Editing a minibinder against a Blastocatellia HD domain-containing protein

A tryptophan at the very end of the target's chain was the most distinctive residue of this site, lying between an arginine-rich loop and a hydrophobic patch. The target was an HD domain-containing protein from Blastocatellia, possibly just one domain of it. All structures and effects here came from computer predictions, and none was confirmed by experiment.

Target sequence: MSAKLRERLPIVEDVLGEREAVLSLNLTSYKNHVYRMVNFGLAFGDLSPAEEEKVIIAGCFHDLGIWNDGTFDYLRPSIALAREYLEQIHKPDWSDQISLMIGEHHKLRRHRGDALTEALRRADLVDISLGVIRFGLDPVFVRDVRTRFPNTGFHVGLLRTACSWVLHHPFNPVPVLKW

Starting binder: SLEELIEELREEFDEFFEEAEESEDDEDSRALFVLLLLAALFKDAAENGNKEEADFYFSQWEKAYEEFRERRKRR

This is the structural model for those sequences.
Amino acid sequence: MSAKLRERLPIVEDVLGEREAVLSLNLTSYKNHVYRMVNFGLAFGDLSPAEEEKVIIAGCFHDLGIWNDGTFDYLRPSIALAREYLEQIHKPDWSDQISLMIGEHHKLRRHRGDALTEALRRADLVDISLGVIRFGLDPVFVRDVRTRFPNTGFHVGLLRTACSWVLHHPFNPVPVLKW
Amino acid sequence: SLEELIEELREEFDEFFEEAEESEDDEDSRALFVLLLLAALFKDAAENGNKEEADFYFSQWEKAYEEFRERRKRR
Repeated sequence: MSAKLRERLPIVEDVLGEREAVLSLNLTSYKNHVYRMVNFGLAFGDLSPAEEEKVIIAGCFHDLGIWNDGTFDYLRPSIALAREYLEQIHKPDWSDQISLMIGEHHKLRRHRGDALTEALRRADLVDISLGVIRFGLDPVFVRDVRTRFPNTGFHVGLLRTACSWVLHHPFNPVPVLKW
Repeated sequence: SLEELIEELREEFDEFFEEAEESEDDEDSRALFVLLLLAALFKDAAENGNKEEADFYFSQWEKAYEEFRERRKRR
């Protein structure tokens, strides 16, 4: 019941700060998305410090392939960046779980088998839906997170692009969305 | 407002999303994605005072939801 708004996370600031040039005009939008997603993901359960760190790291890298490599087929590049970071911080044994968290975050079907993977998946759905779906999260907390880390343009632009694709390609929605 | 309507239908929304999350039918997953996307775009348009866009996304959401309900009745 005591979800705590996380307003500054050193890992987020370090990882995204290092990529300021690549993110460019999208830095604020992506950083806000990461903070919202992480806040939601941490709210789904009581996590150990290591589990919290995994959620934060996976959140930082989950969409970076879009900007770093300029592709909507972004999962593999995003995972590669996360693996490089884990080597840098001497935690390569987290690679399989964080790769799973990133690789499953976009899916609409419930993930079974890893609680952090499902938490991140649900967190992304809460965020992409602008809080229409909350999966039992406190609506006041969701509103507080969205107020503190507002949508600025990136997120809506992606939603508009996806809408156009789905309306014109009903059998092949955005390629990165797996059922 | 549509936001108030969505909250009044909250239980039905939650049941729909729970069913779609568990479904192995690709049409259910596509229907869920379409409904989420349109609802989010409606909420964004409404929050920014873009009434014409909000009306458009709401009408598309209603159409998609009715198509989903009709399809599930046939199963």

The binder had 75 residues in three helices, so every residue numbered above 100 below belongs to the target, including that tryptophan, W179. Each step was applied to the best design so far, called the reference.

The first step, E7Q/E21S/A39D/L41A, was predicted to impair binding severely. The model could not place the variant reliably. In helix 1, E7 had paired with R134, and E21 with R110 and R121. In helix 2, A39 had rested on V132, and L41 on L159, R160 and C163. Losing salt bridges, putting a charge beside valine and trimming a leucine could each have hurt.

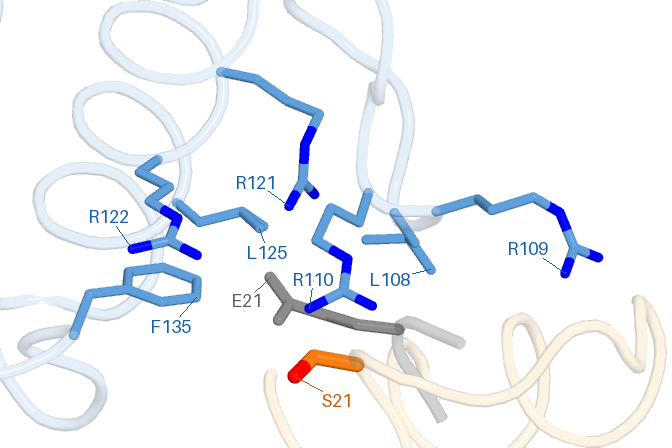
E21S near target R110 and R121, with the old side chain gray, the new one orange and target residues blue. These views use one predicted model apiece and draw its polar contacts as dashes; the description keeps to bonds found in a majority of the models.

With E18Q/E21N/E22D/E24W, predicted affinity fell sharply, and no dependable pose emerged. E18 had lacked a steady partner, but E21 and E22 had engaged R110, R112 and R121, while the backbone of loop residue E24 bonded to R109. Less negative charge and shorter reach may have suited these arginines poorly.

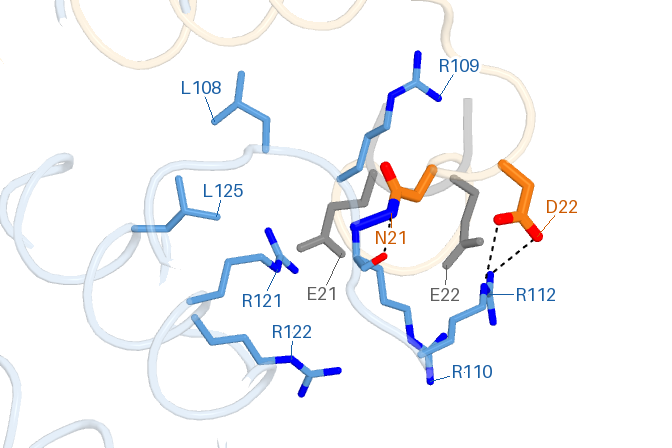
E21N and E22D beside target R110, R112 and R121.

E24Y/R30G left the binder much less likely to bind, by the model. Its placement was again uncertain. R30 had no stable target contact to lose, but glycine there could have destabilized helix 2, and tyrosine could have disturbed the loop beside R109.

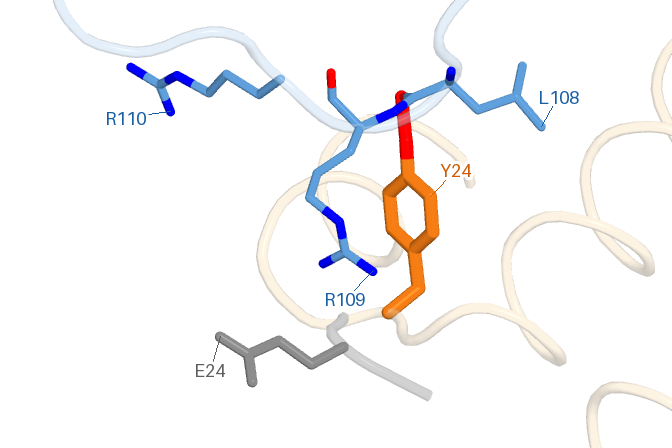
E24Y beside target L108, R109 and R110.

E24L/Q60E brought a large fall in predicted affinity. Q60, in helix 3, had only grazed L167, whereas E24 had bonded to R109. With no trustworthy pose, neither edit could be singled out.

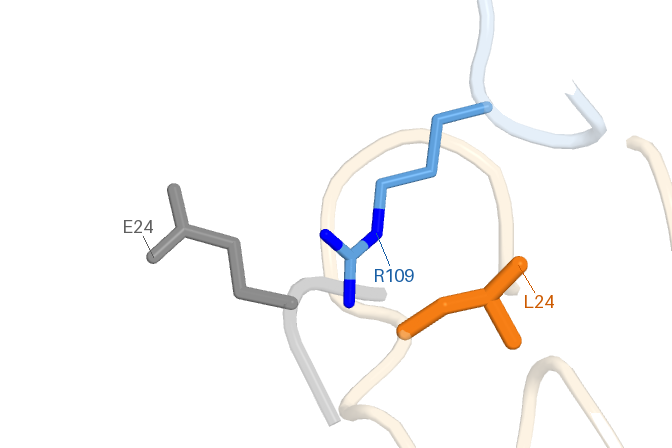
E24L near target R109, with the variant overlaid on the earlier design's pose.

S59N/Q60R was predicted to improve binding and became the reference. Neither new helix 3 residue touched the target consistently, so the contacts did not explain the gain.

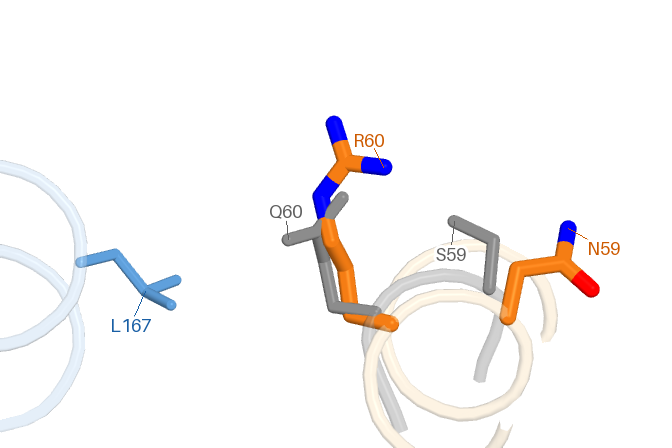
Q60R and S59N with target L167.

Predicted affinity rose with E21Q/S29Y, and both edits were carried forward. Q21 gave up the salt bridges but hydrogen-bonded to R121 and the R110 backbone, probably also easing repulsion from E118. Early in helix 2, S29 had touched R109 and W179, and Y29 spread across both plus L108. Aromatic rings pack well against arginine and tryptophan, though either edit could have supplied the gain.

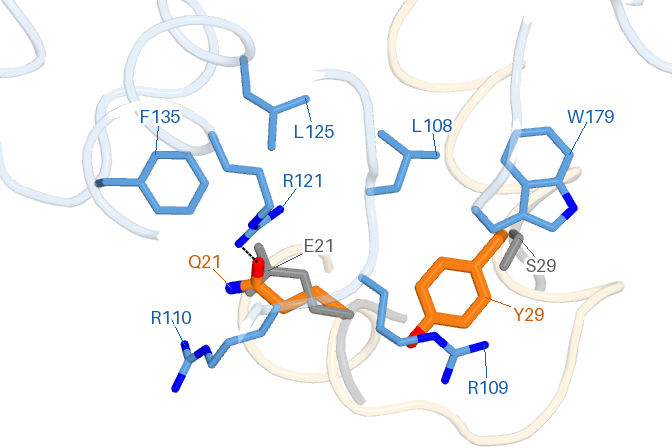
E21Q and S29Y among target L108, R109, R110, R121 and W179.

L37F/R60Q was predicted to weaken binding greatly. In the middle of helix 2, F37 kept the leucine's contacts with L159 and A162 but exchanged C163 for L177, while binder F33 lost V166. Two phenylalanines a turn apart may have crowded each other. Position 60 skimmed L167 either way, although its reversion undid part of an earlier gain's edits.

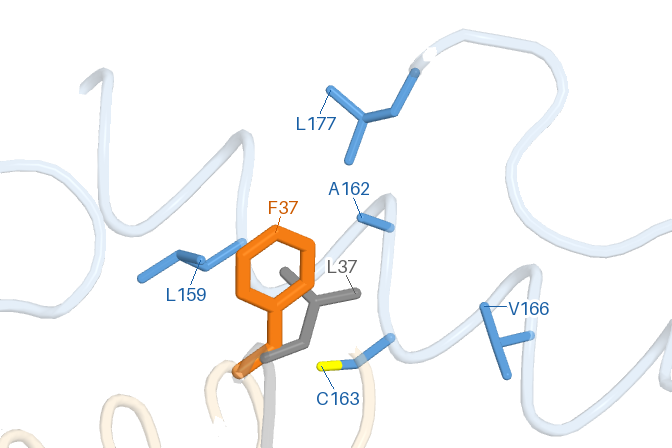
L37F among target L159, A162, C163 and L177.

By the model, E24D/R30K/E47R/E53D was far less likely to bind. D24 lost a faint touch on R109, and position 30 moved from W179 to P173. The salt bridges from E47 to R146 and from E53 to R160 both vanished, plausibly through charge reversal and shortened reach. Binder Q21 and S23 also lost backbone bonds to the arginine loop.

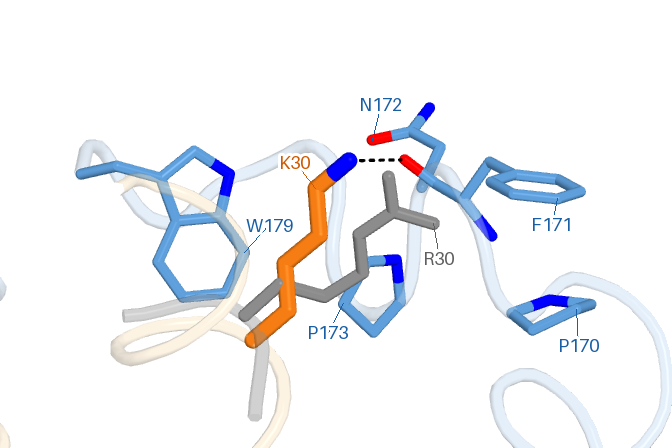
R30K near target P173 and W179.

For Q21Y/D44Y, predicted affinity dropped steeply. Y21 hydrogen-bonded to E118 and R121 but lost the backbone bond with R110. In helix 2, Y44 still lay on L130 and V156 but could not replace the aspartate's salt bridge to R160. The added bulk may also have shifted the binder, since its F17 left L125.

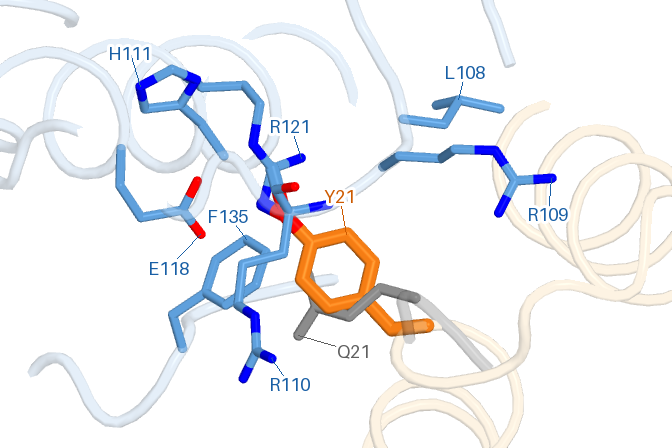
Q21Y near target R110, E118 and R121.

V34M/A40L/K43N/Y57F was predicted to impair binding badly. No reliable complex was obtained. V34 had packed against V166, A40 against S129, and K43 had bonded to the L130 backbone, while Y57 in helix 3 was peripheral. Leucine may have been too large for position 40, and asparagine too short for 43.

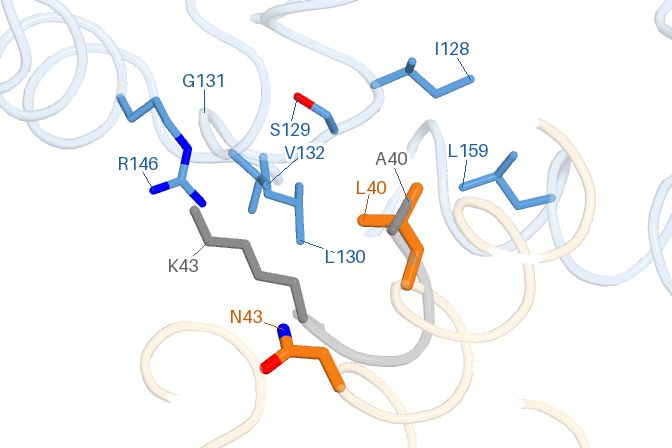
A40L and K43N beside target S129, L130 and V132.

D14F/E47S left predicted affinity about the same, and the reference stayed. In helix 1, F14 packed on I133 and F135, where aspartate had only brushed the surface, while S47 dropped the R146 salt bridge. The changes may have cancelled, or neither mattered much.

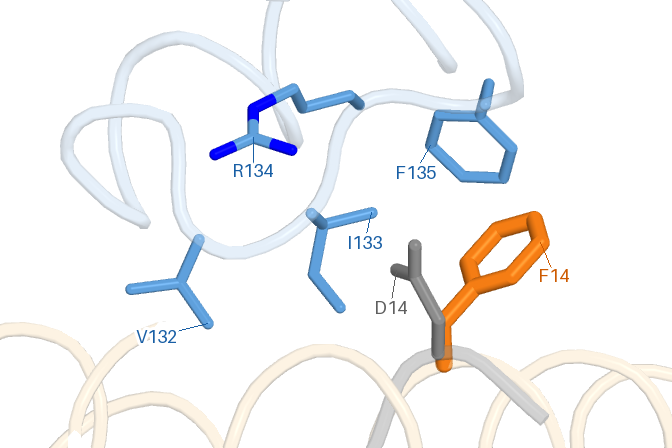
D14F beside target I133 and F135.

A large loss of predicted affinity followed Y29K/Y57M. K29 only grazed L108, giving up the tyrosine's packing on R109 and W179, and binder D26 and F33 also left W179. Position 57 stayed marginal, so replacing a ring with a positive charge near R109 seemed the likelier cause.

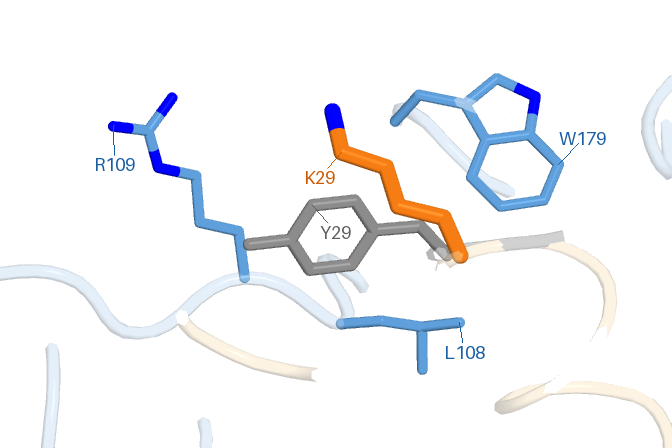
Y29K near target L108, R109 and W179.

E24A/L32Y made the binder less likely to bind, by the model. A24 brushed R109 and Y32, in helix 2, brushed L108, much as their predecessors had. Packing on V132, R110 and W179 changed elsewhere, but the edited residues offered no clear explanation.

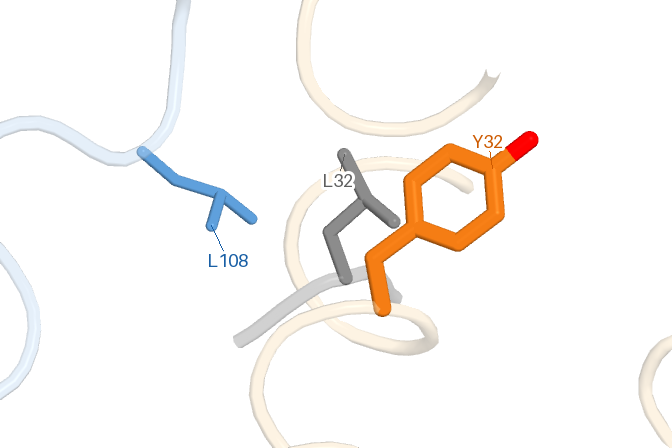
L32Y beside target L108.

E22D/L36I/L37A was predicted to improve binding and became the reference. D22 kept the salt bridges with R110 and R112, and I36 added I133 to its S129 contact. A37 lost A162 but retained L159 and C163, perhaps leaving more room for binder F33. Binder E18 also gained a backbone bond to R110.

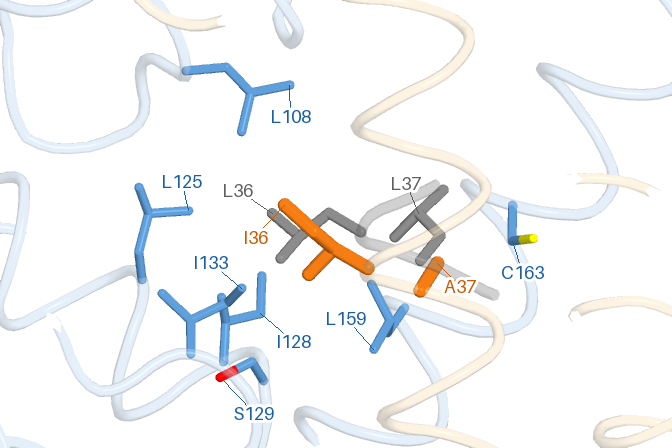
L36I and L37A near target S129, I133, L159 and C163.

Predicted affinity fell with F13L/Q21M/Y29H/K43E. Position 13, in helix 1, had no steady contact before or after. M21 lost the R121 hydrogen bond, the smaller H29 lost L108, and E43 lost the bond to the L130 backbone. That last loss made chemical sense, because a carboxylate cannot donate a hydrogen bond as lysine does.

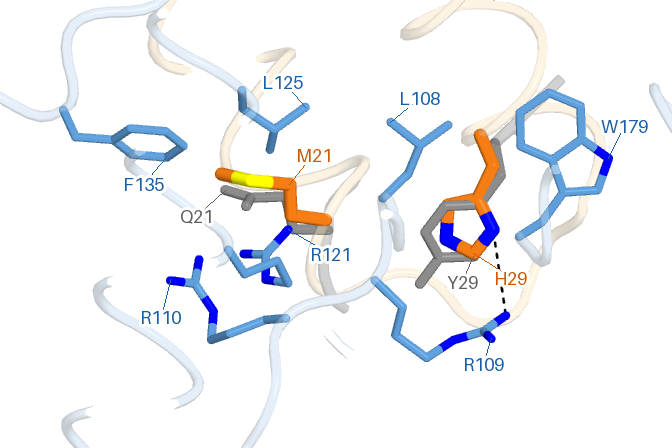
Q21M and Y29H near target L108, R109, R121 and W179.

D14S/F33R/A37F/N48K was more likely to bind, by the model, and all four edits were carried forward. S14 barely met the target and K48 had no steady partner. F33 had covered L159, A162, C163, V166, L177 and W179, whereas R33 lay along L108 and L177 and bonded to the H106 backbone. F37 now filled the patch of I128, L159, A162, C163 and L177. Since F37 had fared badly alongside F33, the patch may have had room for only one ring.

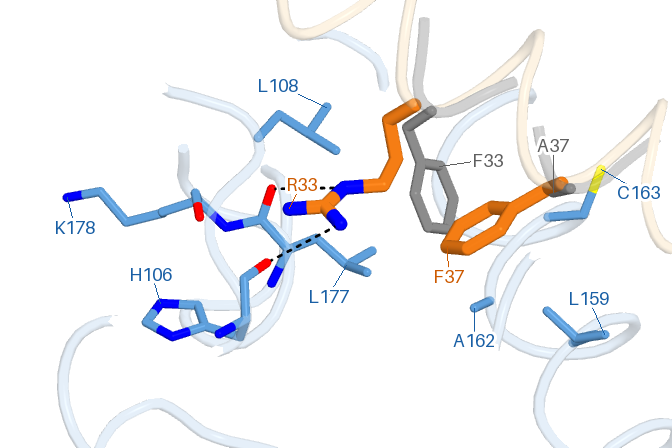
F33R and A37F among target H106, L108, L159, C163 and L177.

F17Y/E18Y/Q21M/L41F made no clear difference to predicted affinity and was not kept. In helix 1, Y17 added hydrogen bonds to R121 and the L108 backbone, perhaps offsetting M21's loss of R121. Y18 traded its R110 bonds for I133 and F135, and F41 kept the leucine's partners.

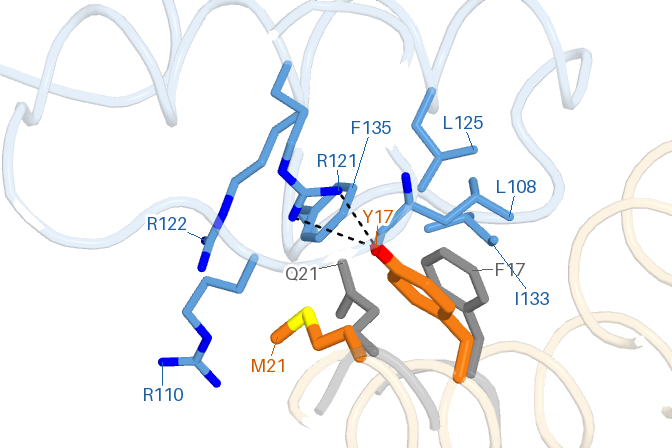
F17Y and Q21M near target L108, R110, R121 and F135.

The best design was therefore the one from D14S/F33R/A37F/N48K, which also carried E21Q/E22D/S29Y/L36I/S59N/Q60R. It had a confidently modelled interface and was predicted to bind far better than the start.

Final binder: SLEELIEELREEFSEFFEEAQDSEDDEDYRALRVLIFLAALFKDAAEKGNKEEADFYFNRWEKAYEEFRERRKRR

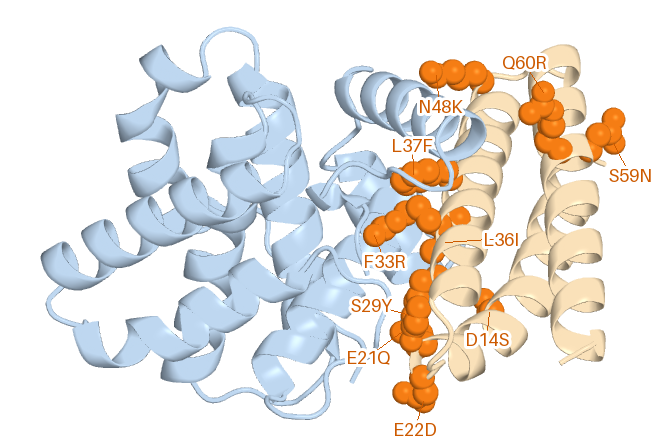
The final complex, with the target pale blue, the binder pale orange and side chains changed from the start as orange spheres.

Although no edit was tested alone, the predictions favored a hydrophobic face on helix 2, with one aromatic ring at 33 or 37 against L159, A162 and C163. The best arrangement paired F37 with R33, supported by V34, I36, a leucine or phenylalanine at 41, and alanines at 39 and 40. They also favored an aromatic at 17 against L125, I133 and F135, and tyrosine at 29 across L108, R109 and W179.

Around that core, the preferred designs met the target's arginines with acids at 18, 22, 26 and 53, used glutamine at 21 for R121, and kept lysine at 43 for the L130 backbone. The predictions argued against rings at both 33 and 37, lysine at 29 and arginine facing R146. Replacing E24 also deserved caution, since every step that included it lowered predicted affinity.